Student: What are we starting from?

Tutor: The target is a TtsA-like glycoside hydrolase family 108 domain-containing protein from Cyanophyceae, possibly just one domain of it: MTATTSTTNFERAQAFTQQWEGGFVDHPSDPGGRTNFGITQSTYNHWRRQKSLPQQDVLRIQPQEVKWIYWENYWIPAKCPEMVLPLAVAHFDTSVNFGVGGATKFLQSVLGVGVDGIWGPITQGAFEKANTRETAQAIVESRIRYRYQRVAQAPSQRVFLQDG

The starting design is a 75-residue minibinder: RRRRRLRRRARRLLRRAVRLAERFYRLFPDDDDDDEAEDMIELFAILFLEQFIRRSRDPEEARELYELFLAIARR

Structure prediction before any mutation:
């Protein structure tokens, strides 16, 4: 039950987050360059090396490899197996978008503990008391406020394409 | 005038976010009851709305979407 539930929860969370990552992209100005399913060539190179596999173009990444990389780089380090589904979805998505440390900061802020991005005993204790859908909703609310405030405070031309 | 048009567009995007959330939720077999299903659909809808705010190229549209989100969050 618990292990099966955690695997099913991961598949839901990954499927949601994956919708926004798109497929293959090759950015001329990005030092990592090639990206497929939200995974850069650099990340894929590192993962293949850790598995003692030959290097491969990220264009050829397999669906199973995508799942394993997201599981190993986000789901597990972000403590998502310990979370109820709503919180796991919100926290996993935040981890993919802001990094695991960044997502931990959003969670810590919602929990009312020190915001340092480090999952220590104080964060663990507060999390255990607030492993709920309401915490998940508060995280997403905090992300939306963060994004809106950055846009409103720094309306540079590089943030918006404007021809007028 | 222009704000009324943006507000109508923002509400259309919200309805789209809800439809996407419902369709997405139904892709996965589960044993959730109706209350759990509604809660998850609401969370997914808020997440889809956030993506619309993130991807908006019009600051006034982003503001209307954010204000609509605030109205939802107060529920």
């Amino acid at each position: 039950m618990t292990a099966t539930t955690s695997t099913t929860n991961f598949e839901r969370a990954q499927a949601f987050t994956q919708q926004w990552e798109g497929g293959f992209v090759d950015h001329p100005s990005d030092p990592g360059g090639r990206t497929n399913f939200g995974i850069t060539q650099s990340t894929y190179n590192h993962w293949r090396r850790q598995k003692s596999l030959p290097q491969q173009d990220v264009l050829r990444i397999q669906p199973q490899e995508v799942k394993w990389i997201y599981w190993e780089n986000y789901w597990i380090p972000a403590k998502c197996p310990e979370m109820v589904l709503p919180l796991a979805v919100a926290h996993f998505d935040t981890s993919v978008n802001f990094g695991v440390g960044g997502a931990t900061k959003f969670l810590q802020s919602v929990l009312g503990v020190g915001v340092d991005g480090i999952w220590g005993p104080i964060t663990q204790g507060a999390f255990e008391k607030a492993n709920t859908r309401e915490t998940a909703q508060a995280i997403v609310e905090s992300r939306i406020r963060y994004r809106y405030q950055r846009v409103a405070q720094a309306p540079s031309q590089r943030v918006f394409l404007q021809d007028g | 005038r222009r704000r009324r048009r943006l507000r109508r567009r923002a509400r259309r995007l919200l309805r789209r976010a809800v439809r996407l959330a419902e369709r997405f939720y139904r892709l996965f077999p589960d044993d959730d009851d109706d209350d759990e299903a509604e809660d998850m659909i609401e969370l997914f809808a808020i997440l889809f709305l956030e993506q619309f705010i993130r991807r908006s190229r019009d600051p006034e549209e982003a503001r209307e979407l954010y204000e609509l989100f605030l109205a939802i969050a107060r529920r």

Student: Where does it sit?

Tutor: Its three helices lie against a mostly helical site. The target offers nonpolar side chains at F16, W20, V89, V140 and I144, along with Y148 and the positively charged R12, R133, R143 and R147. All structures and binding outcomes here come from computation rather than measurement. Each trial changes the binder and is compared with the incumbent, the best design so far.

Student: Trial 1 makes F24D, F52Y and Y66F. What do the original residues do?

Tutor: F24, in helix 1, rests on target A15, F16 and Q19. F52, in helix 2, has no lasting contact, and Y66, in helix 3, lies against target I144, R145 and Y148. By the model, the variant is much less likely to bind, and no reliable placement emerges. Burying aspartate's charge against F16 could be costly, but the changes aren't separated.

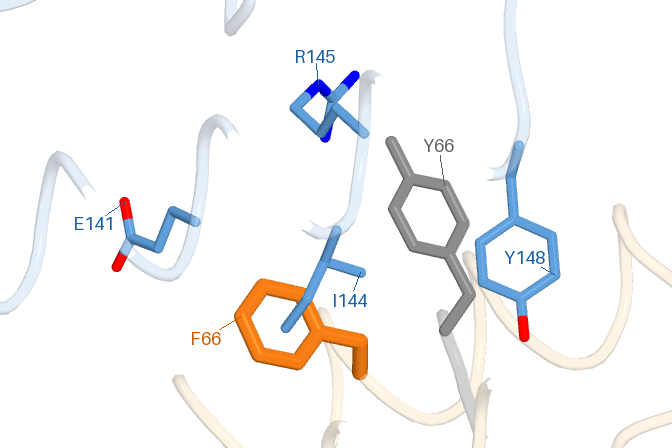
Y66F near target E141, I144, R145 and Y148, with the old side chain gray, the new one orange and target residues blue. In every panel, a dashed line is a polar contact in that particular model; the text follows the consensus of the predictions, so the two can differ.

Student: What about E50D in trial 2?

Tutor: E50, in helix 2, forms salt bridges with target R143 and R147 and touches I144, but sits near the target's negative D93. The predicted chance of binding stays about level. Aspartate keeps both bridges and avoids D93, so the shorter acid seems sufficient.

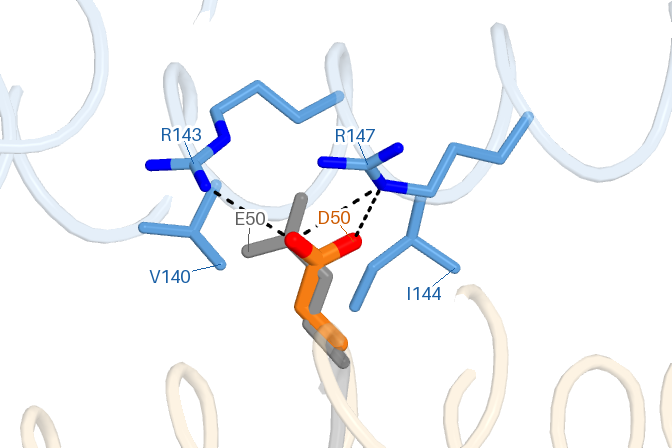
E50D beside target V140, R143, I144 and R147.

Student: Trial 3 pairs F28I with Y66F.

Tutor: F28, in helix 1, covers target R12 and A15, with a backbone hydrogen bond to R12. Y66 lies along target I144, R145 and Y148. This pair is less likely to bind, by the model. F66 keeps its neighbors, whereas I28 retains only the packing against R12, suggesting that isoleucine covers this patch less well.

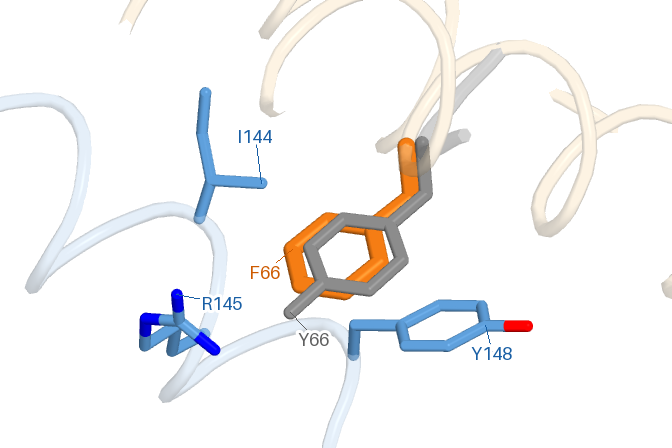
Y66F with target I144, R145 and Y148.

Student: And F44L in trial 4?

Tutor: F44, in helix 2, contacts target F16 and V89. The model finds binding about as likely as before. Leucine loses V89 but still meets F16, so an aromatic ring appears optional.

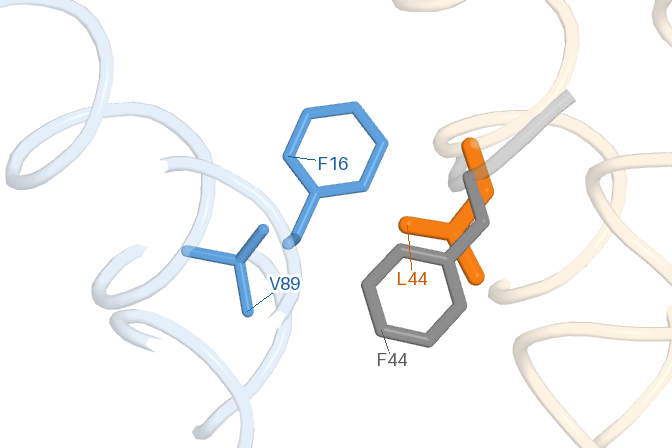
F44L near target F16 and V89.

Student: Trial 5 is Y66F alone.

Tutor: That strips the hydroxyl from the ring lying on target I144, R145 and Y148. Predicted binding is essentially unchanged. Phenylalanine keeps those contacts, though binder F28 and R55 lose hydrogen bonds elsewhere. This points to F28I as the liability in trial 3.

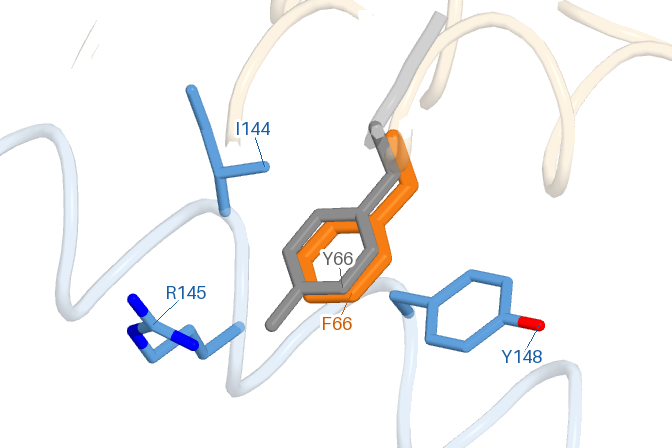
Y66F against target I144, R145 and Y148.

Student: What does P59F do in trial 6?

Tutor: P59, in helix 3, has no regular partner on the target. With phenylalanine, the model rates binding less likely. The ring reaches target Y148 and V151, but the binder shifts, loosening F24's hold on target A15 and Q19 and breaking F28's hydrogen bond. The new contacts may come at the expense of existing ones.

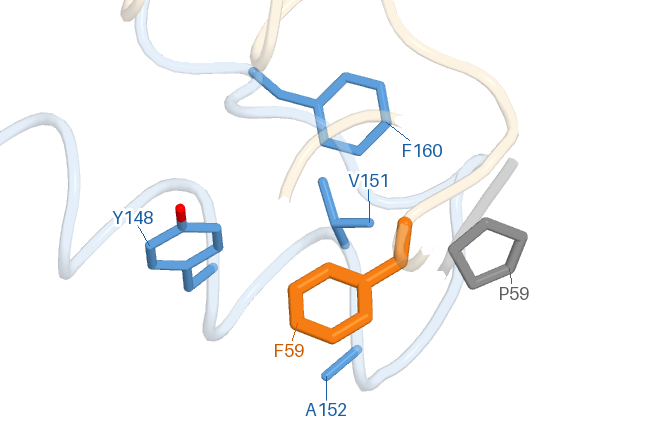
P59F among target Y148, V151, A152 and F160.

Student: Trial 7 combines F48I, E50D and R54K.

Tutor: All lie in helix 2. F48 touches target F16, Q19 and W20, and E50 bridges to target R143 and R147. R54 hydrogen-bonds to target N97 while leaning on the like-charged R147. Together they make binding more likely, by the model, and all three enter the new incumbent. I48 keeps F16 and W20, D50 keeps the bridges away from D93, and K54 retains arginine's contacts. Smaller side chains may fit better here, but E50D alone was neutral, and no single change can be credited.

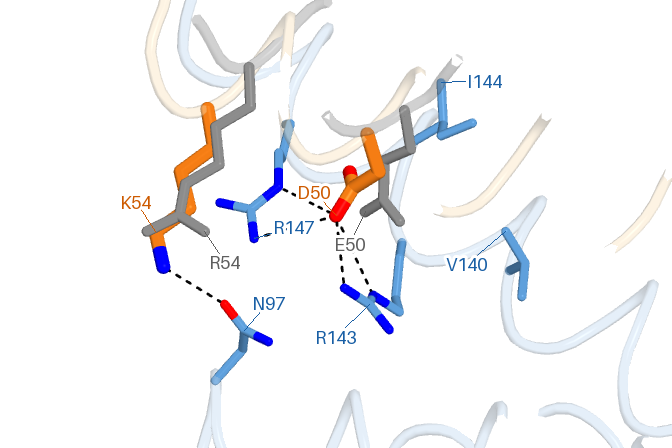
E50D and R54K with target N97, V140, R143, I144 and R147.

Student: How about I48T, L49Q and Y66H in trial 8?

Tutor: I48 sits against target F16 and W20, while L49 makes no consistent contact. Y66 has its usual packing and now a hydrogen bond to target R145. Binding becomes far less likely in the model. The binder moves, T48 loses F16, and Q49 and H66 only graze target I144. More polar side chains probably suit these greasy surfaces poorly, though the blame can't be divided.

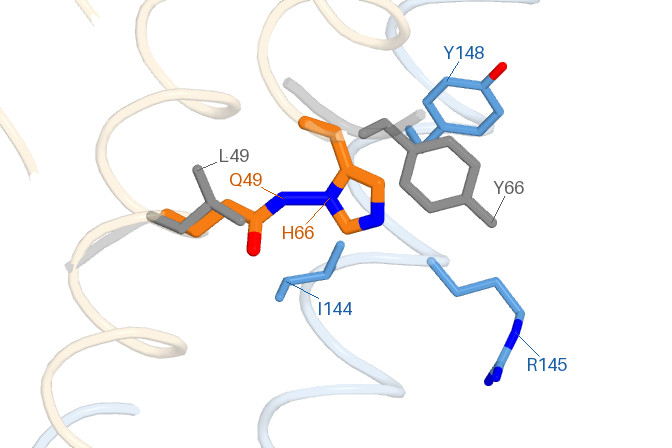
Y66H and L49Q near target I144, R145 and Y148.

Student: Trial 9 brings D39E, I53A and R63A.

Tutor: In helix 2, D39 forms a salt bridge with target R133, and I53 touches target R147. R63, in helix 3, rests on target Y148. The modelled likelihood of binding hardly moves. E39 keeps the bridge, A53 loses contact, and A63 still meets Y148. Binder E67 gains a hydrogen bond to Y148, perhaps offsetting the trimmed side chains.

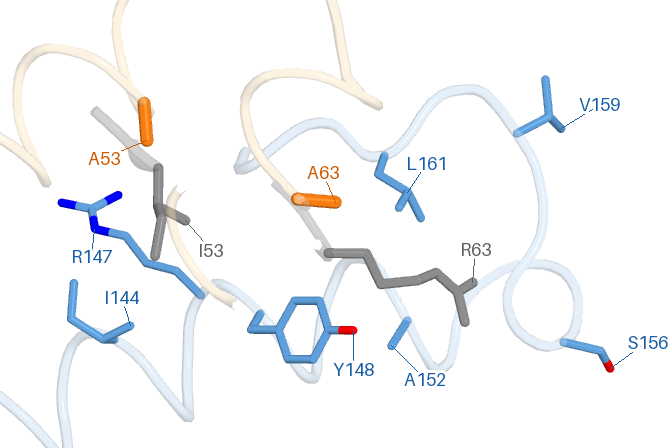
R63A and I53A with target residues including I144, R147 and Y148.

Student: What happens with D50Y, Q51I and R55Y in trial 10?

Tutor: D50 pairs with target R143 and R147. Its helix 2 neighbors Q51 and R55 touch target W20, and R55 hydrogen-bonds to that residue's backbone. The model makes this variant far less likely to bind. Y50 lies against the arginines without balancing their charge, I51 stays on W20, and Y55 loses contact. Giving up the salt bridges and hydrogen bond together is a plausible cause.

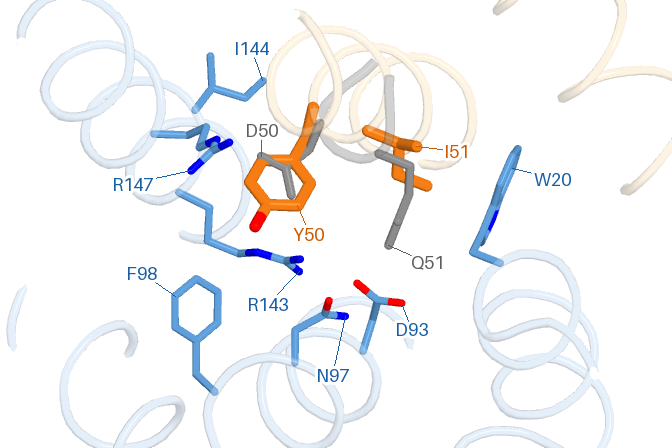
D50Y and Q51I with target residues including W20, D93, R143 and R147.

Student: Trial 11 tries P59W.

Tutor: In this incumbent, P59 touches target P155 and R158. The variant is about equally likely to bind, by the model. Tryptophan meets target V151 instead, without the shift seen with phenylalanine in the earlier design. Bulk alone therefore can't explain that loss, but neither ring helps.

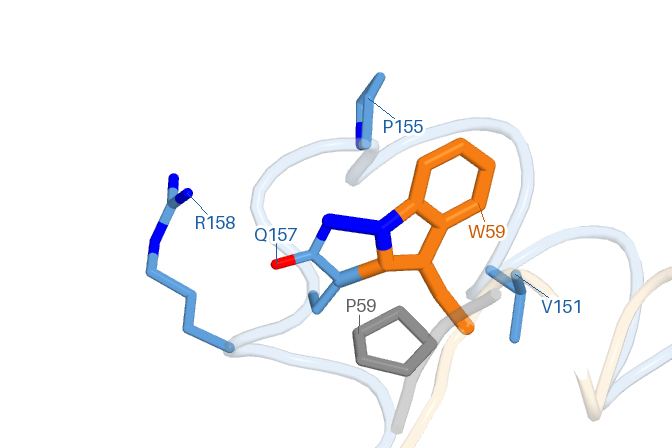
P59W near target V151, P155, Q157 and R158.

Student: And F52W in trial 12?

Tutor: F52 only brushes target W20. The change leaves the binder less likely to bind, according to the model. W52 makes the same faint contact, so the interface doesn't explain the drop. The binder's own packing might be affected.

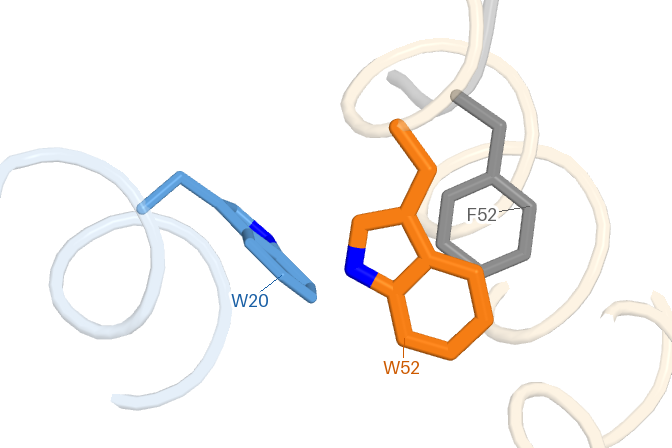
F52W beside target W20.

Student: Trial 13 has F28W, K54R and E60Y.

Tutor: F28 packs against and hydrogen-bonds to target R12, K54 meets target N97 and R147, and E60, in helix 3, touches target V159. The model sees little difference in the chance of binding. The binder shifts, and W28 reaches target L85 and V89 while keeping R12, though without the hydrogen bond. R54 matches lysine's contacts, and Y60 has no steady partner. Gains and losses may cancel.

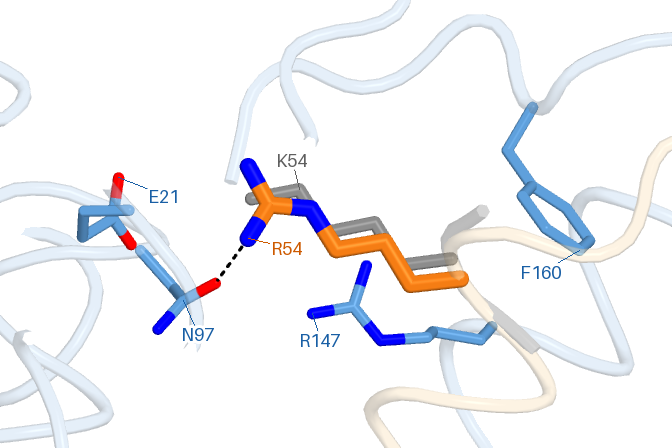
K54R with target E21, N97, R147 and F160.

Student: Trial 14 returns to Y66F.

Tutor: Here Y66 lies on target I144, R145 and Y148 and hydrogen-bonds to R145. The variant is more likely to bind, by the model, and becomes the incumbent. F66 keeps the packing without that bond, while binder F24 gains target Q19 and F28 gains target E11. Since this change was neutral in the starting design, the benefit may reflect how the whole binder settles.

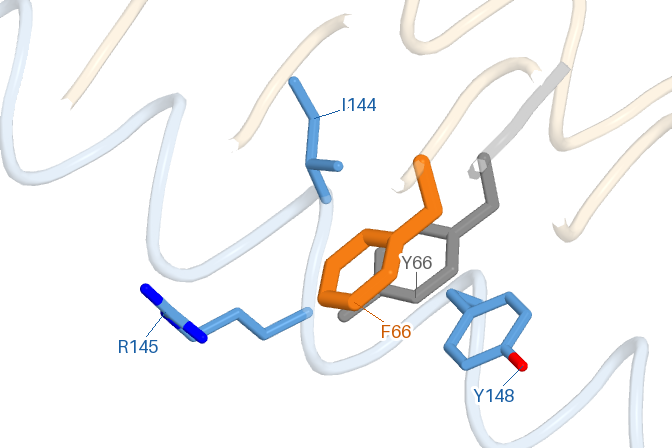
Y66F alongside target I144, R145 and Y148.

Student: What about I53V in trial 15?

Tutor: I53 now lightly touches target I144 and R147. With valine, the design is predicted to be less likely to bind. V53 rests on R147, but the contacts just gained in helix 1 disappear. Alanine was tolerated among other changes in trial 9, so smaller size alone is a poor explanation.

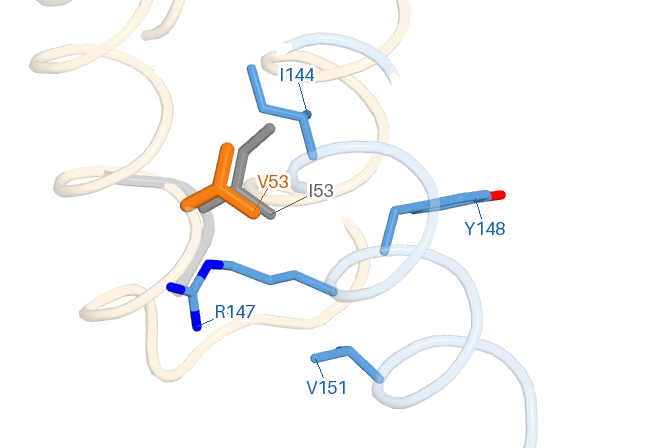
I53V near target I144, R147, Y148 and V151.

Student: Trial 16 makes Y25F, Q51N and S56D.

Tutor: Y25, in helix 1, skims target R12, Q51 leans on target W20, and the loop residue S56 has no stable contact. The model judges binding much less likely. N51 keeps W20 and adds hydrogen bonds to target D93 and N97, while F25 and D56 have no steady partners. However, the binder shifts, and its F69 leaves target E141 and I144. The extra bonds may not repay the lost packing.

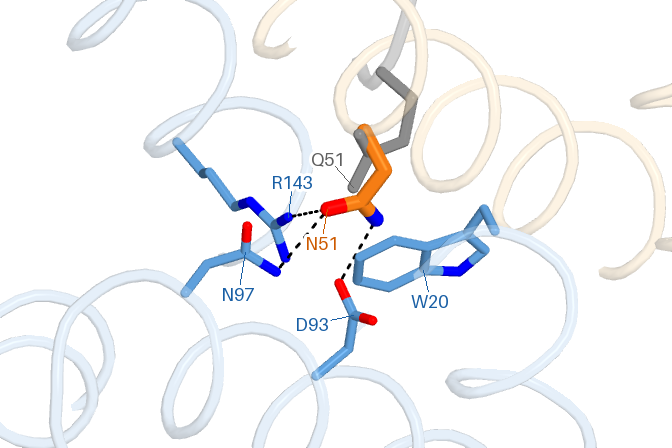
Q51N with target W20, D93, N97 and R143.

Student: Trial 17 couples P29M with F66Y.

Tutor: P29, in helix 1, hardly reaches target R12, and F66 lies on target I144, R145 and Y148. By the model, this pair is more likely to bind, and both changes pass into the incumbent. M29 settles against target L85, which binder M40 gives up, and Y66 keeps the ring's contacts. Methionine's flexible, nonpolar chain plausibly suits that leucine, but it isn't tested alone.

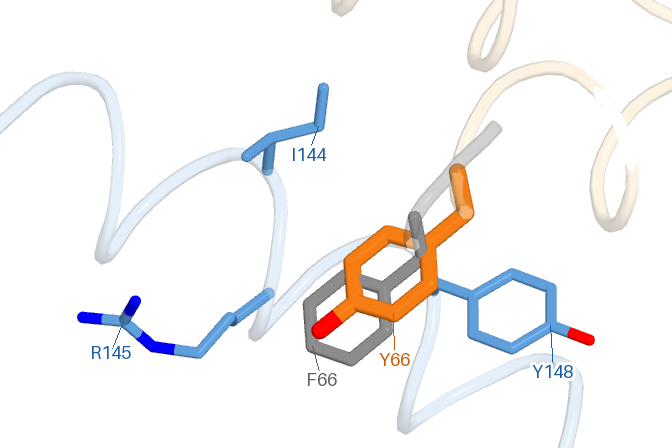
F66Y against target I144, R145 and Y148.

Student: And D39E with F52Y in trial 18?

Tutor: D39 bridges to target R133, and F52 just grazes target W20. The resulting design is far less likely to bind, by the model. E39 keeps the bridge and Y52 packs against W20, while binder F24 loses target R12 and L49 loses target I144. Suspicion falls on F52Y, since E39 was tolerated in trial 9 and every variant replacing F52 has fared worse, but the mechanism is unclear.

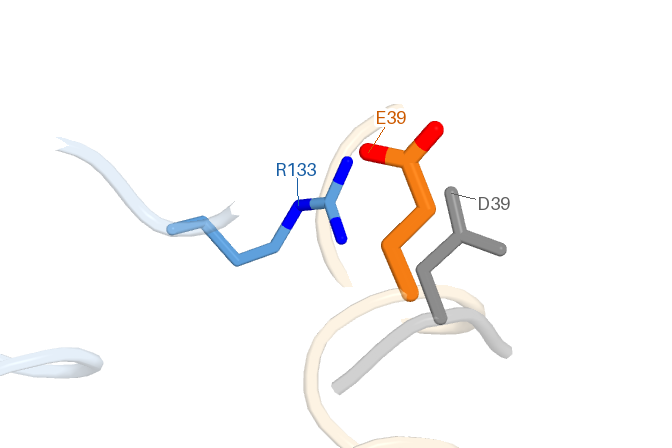
D39E beside target R133.

Student: Which design comes out best overall?

Tutor: The one from trial 17, carrying P29M, F48I, E50D and R54K, with tyrosine restored at 66. The model places it confidently and finds it far more likely to bind than the start.

Its sequence is: RRRRRLRRRARRLLRRAVRLAERFYRLFMDDDDDDEAEDMIELFAILILDQFIKRSRDPEEARELYELFLAIARR

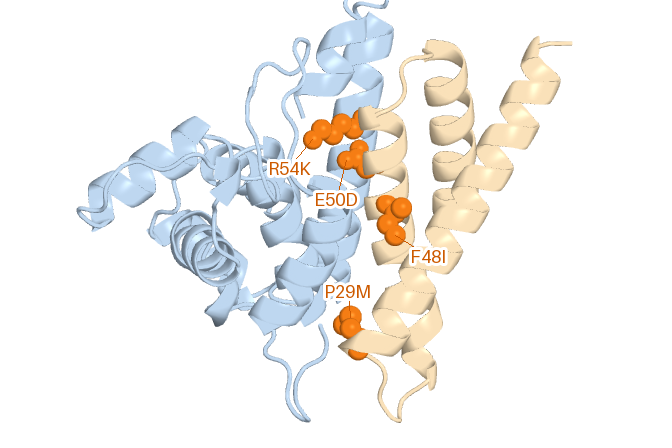
The final complex, with the target pale blue, the binder pale orange and side chains that differ from the start as orange spheres.

Student: So what does this target want from a binder?

Tutor: The predictions favor a nonpolar face on helix 2, with binder F44, L47 and I48 against target F16, and L43 and I46 against target V140. Leucine also serves at 44. On either side, they favor aromatic rings: binder F24 and F28 around target R12 and F16, and tyrosine or phenylalanine at 66, with F69, along target I144 and R145. Binder M29 extends the nonpolar contact to target L85.

The favored polar partners are acids at binder 39 and 50, facing target R133 and the R143 and R147 pair, lysine or arginine at 54 for target N97, and Q51 and R55 by target W20. Some of these positions were never varied, or only in groups, so their individual worth is uncertain.

The predictions argue against polar replacements in the nonpolar patches, giving up the acid at 50, isoleucine at 28, valine at 53 and replacing F52. Rings at 59 bring no predicted gain, and added contacts deserve caution whenever they pull the binder away from those it already has.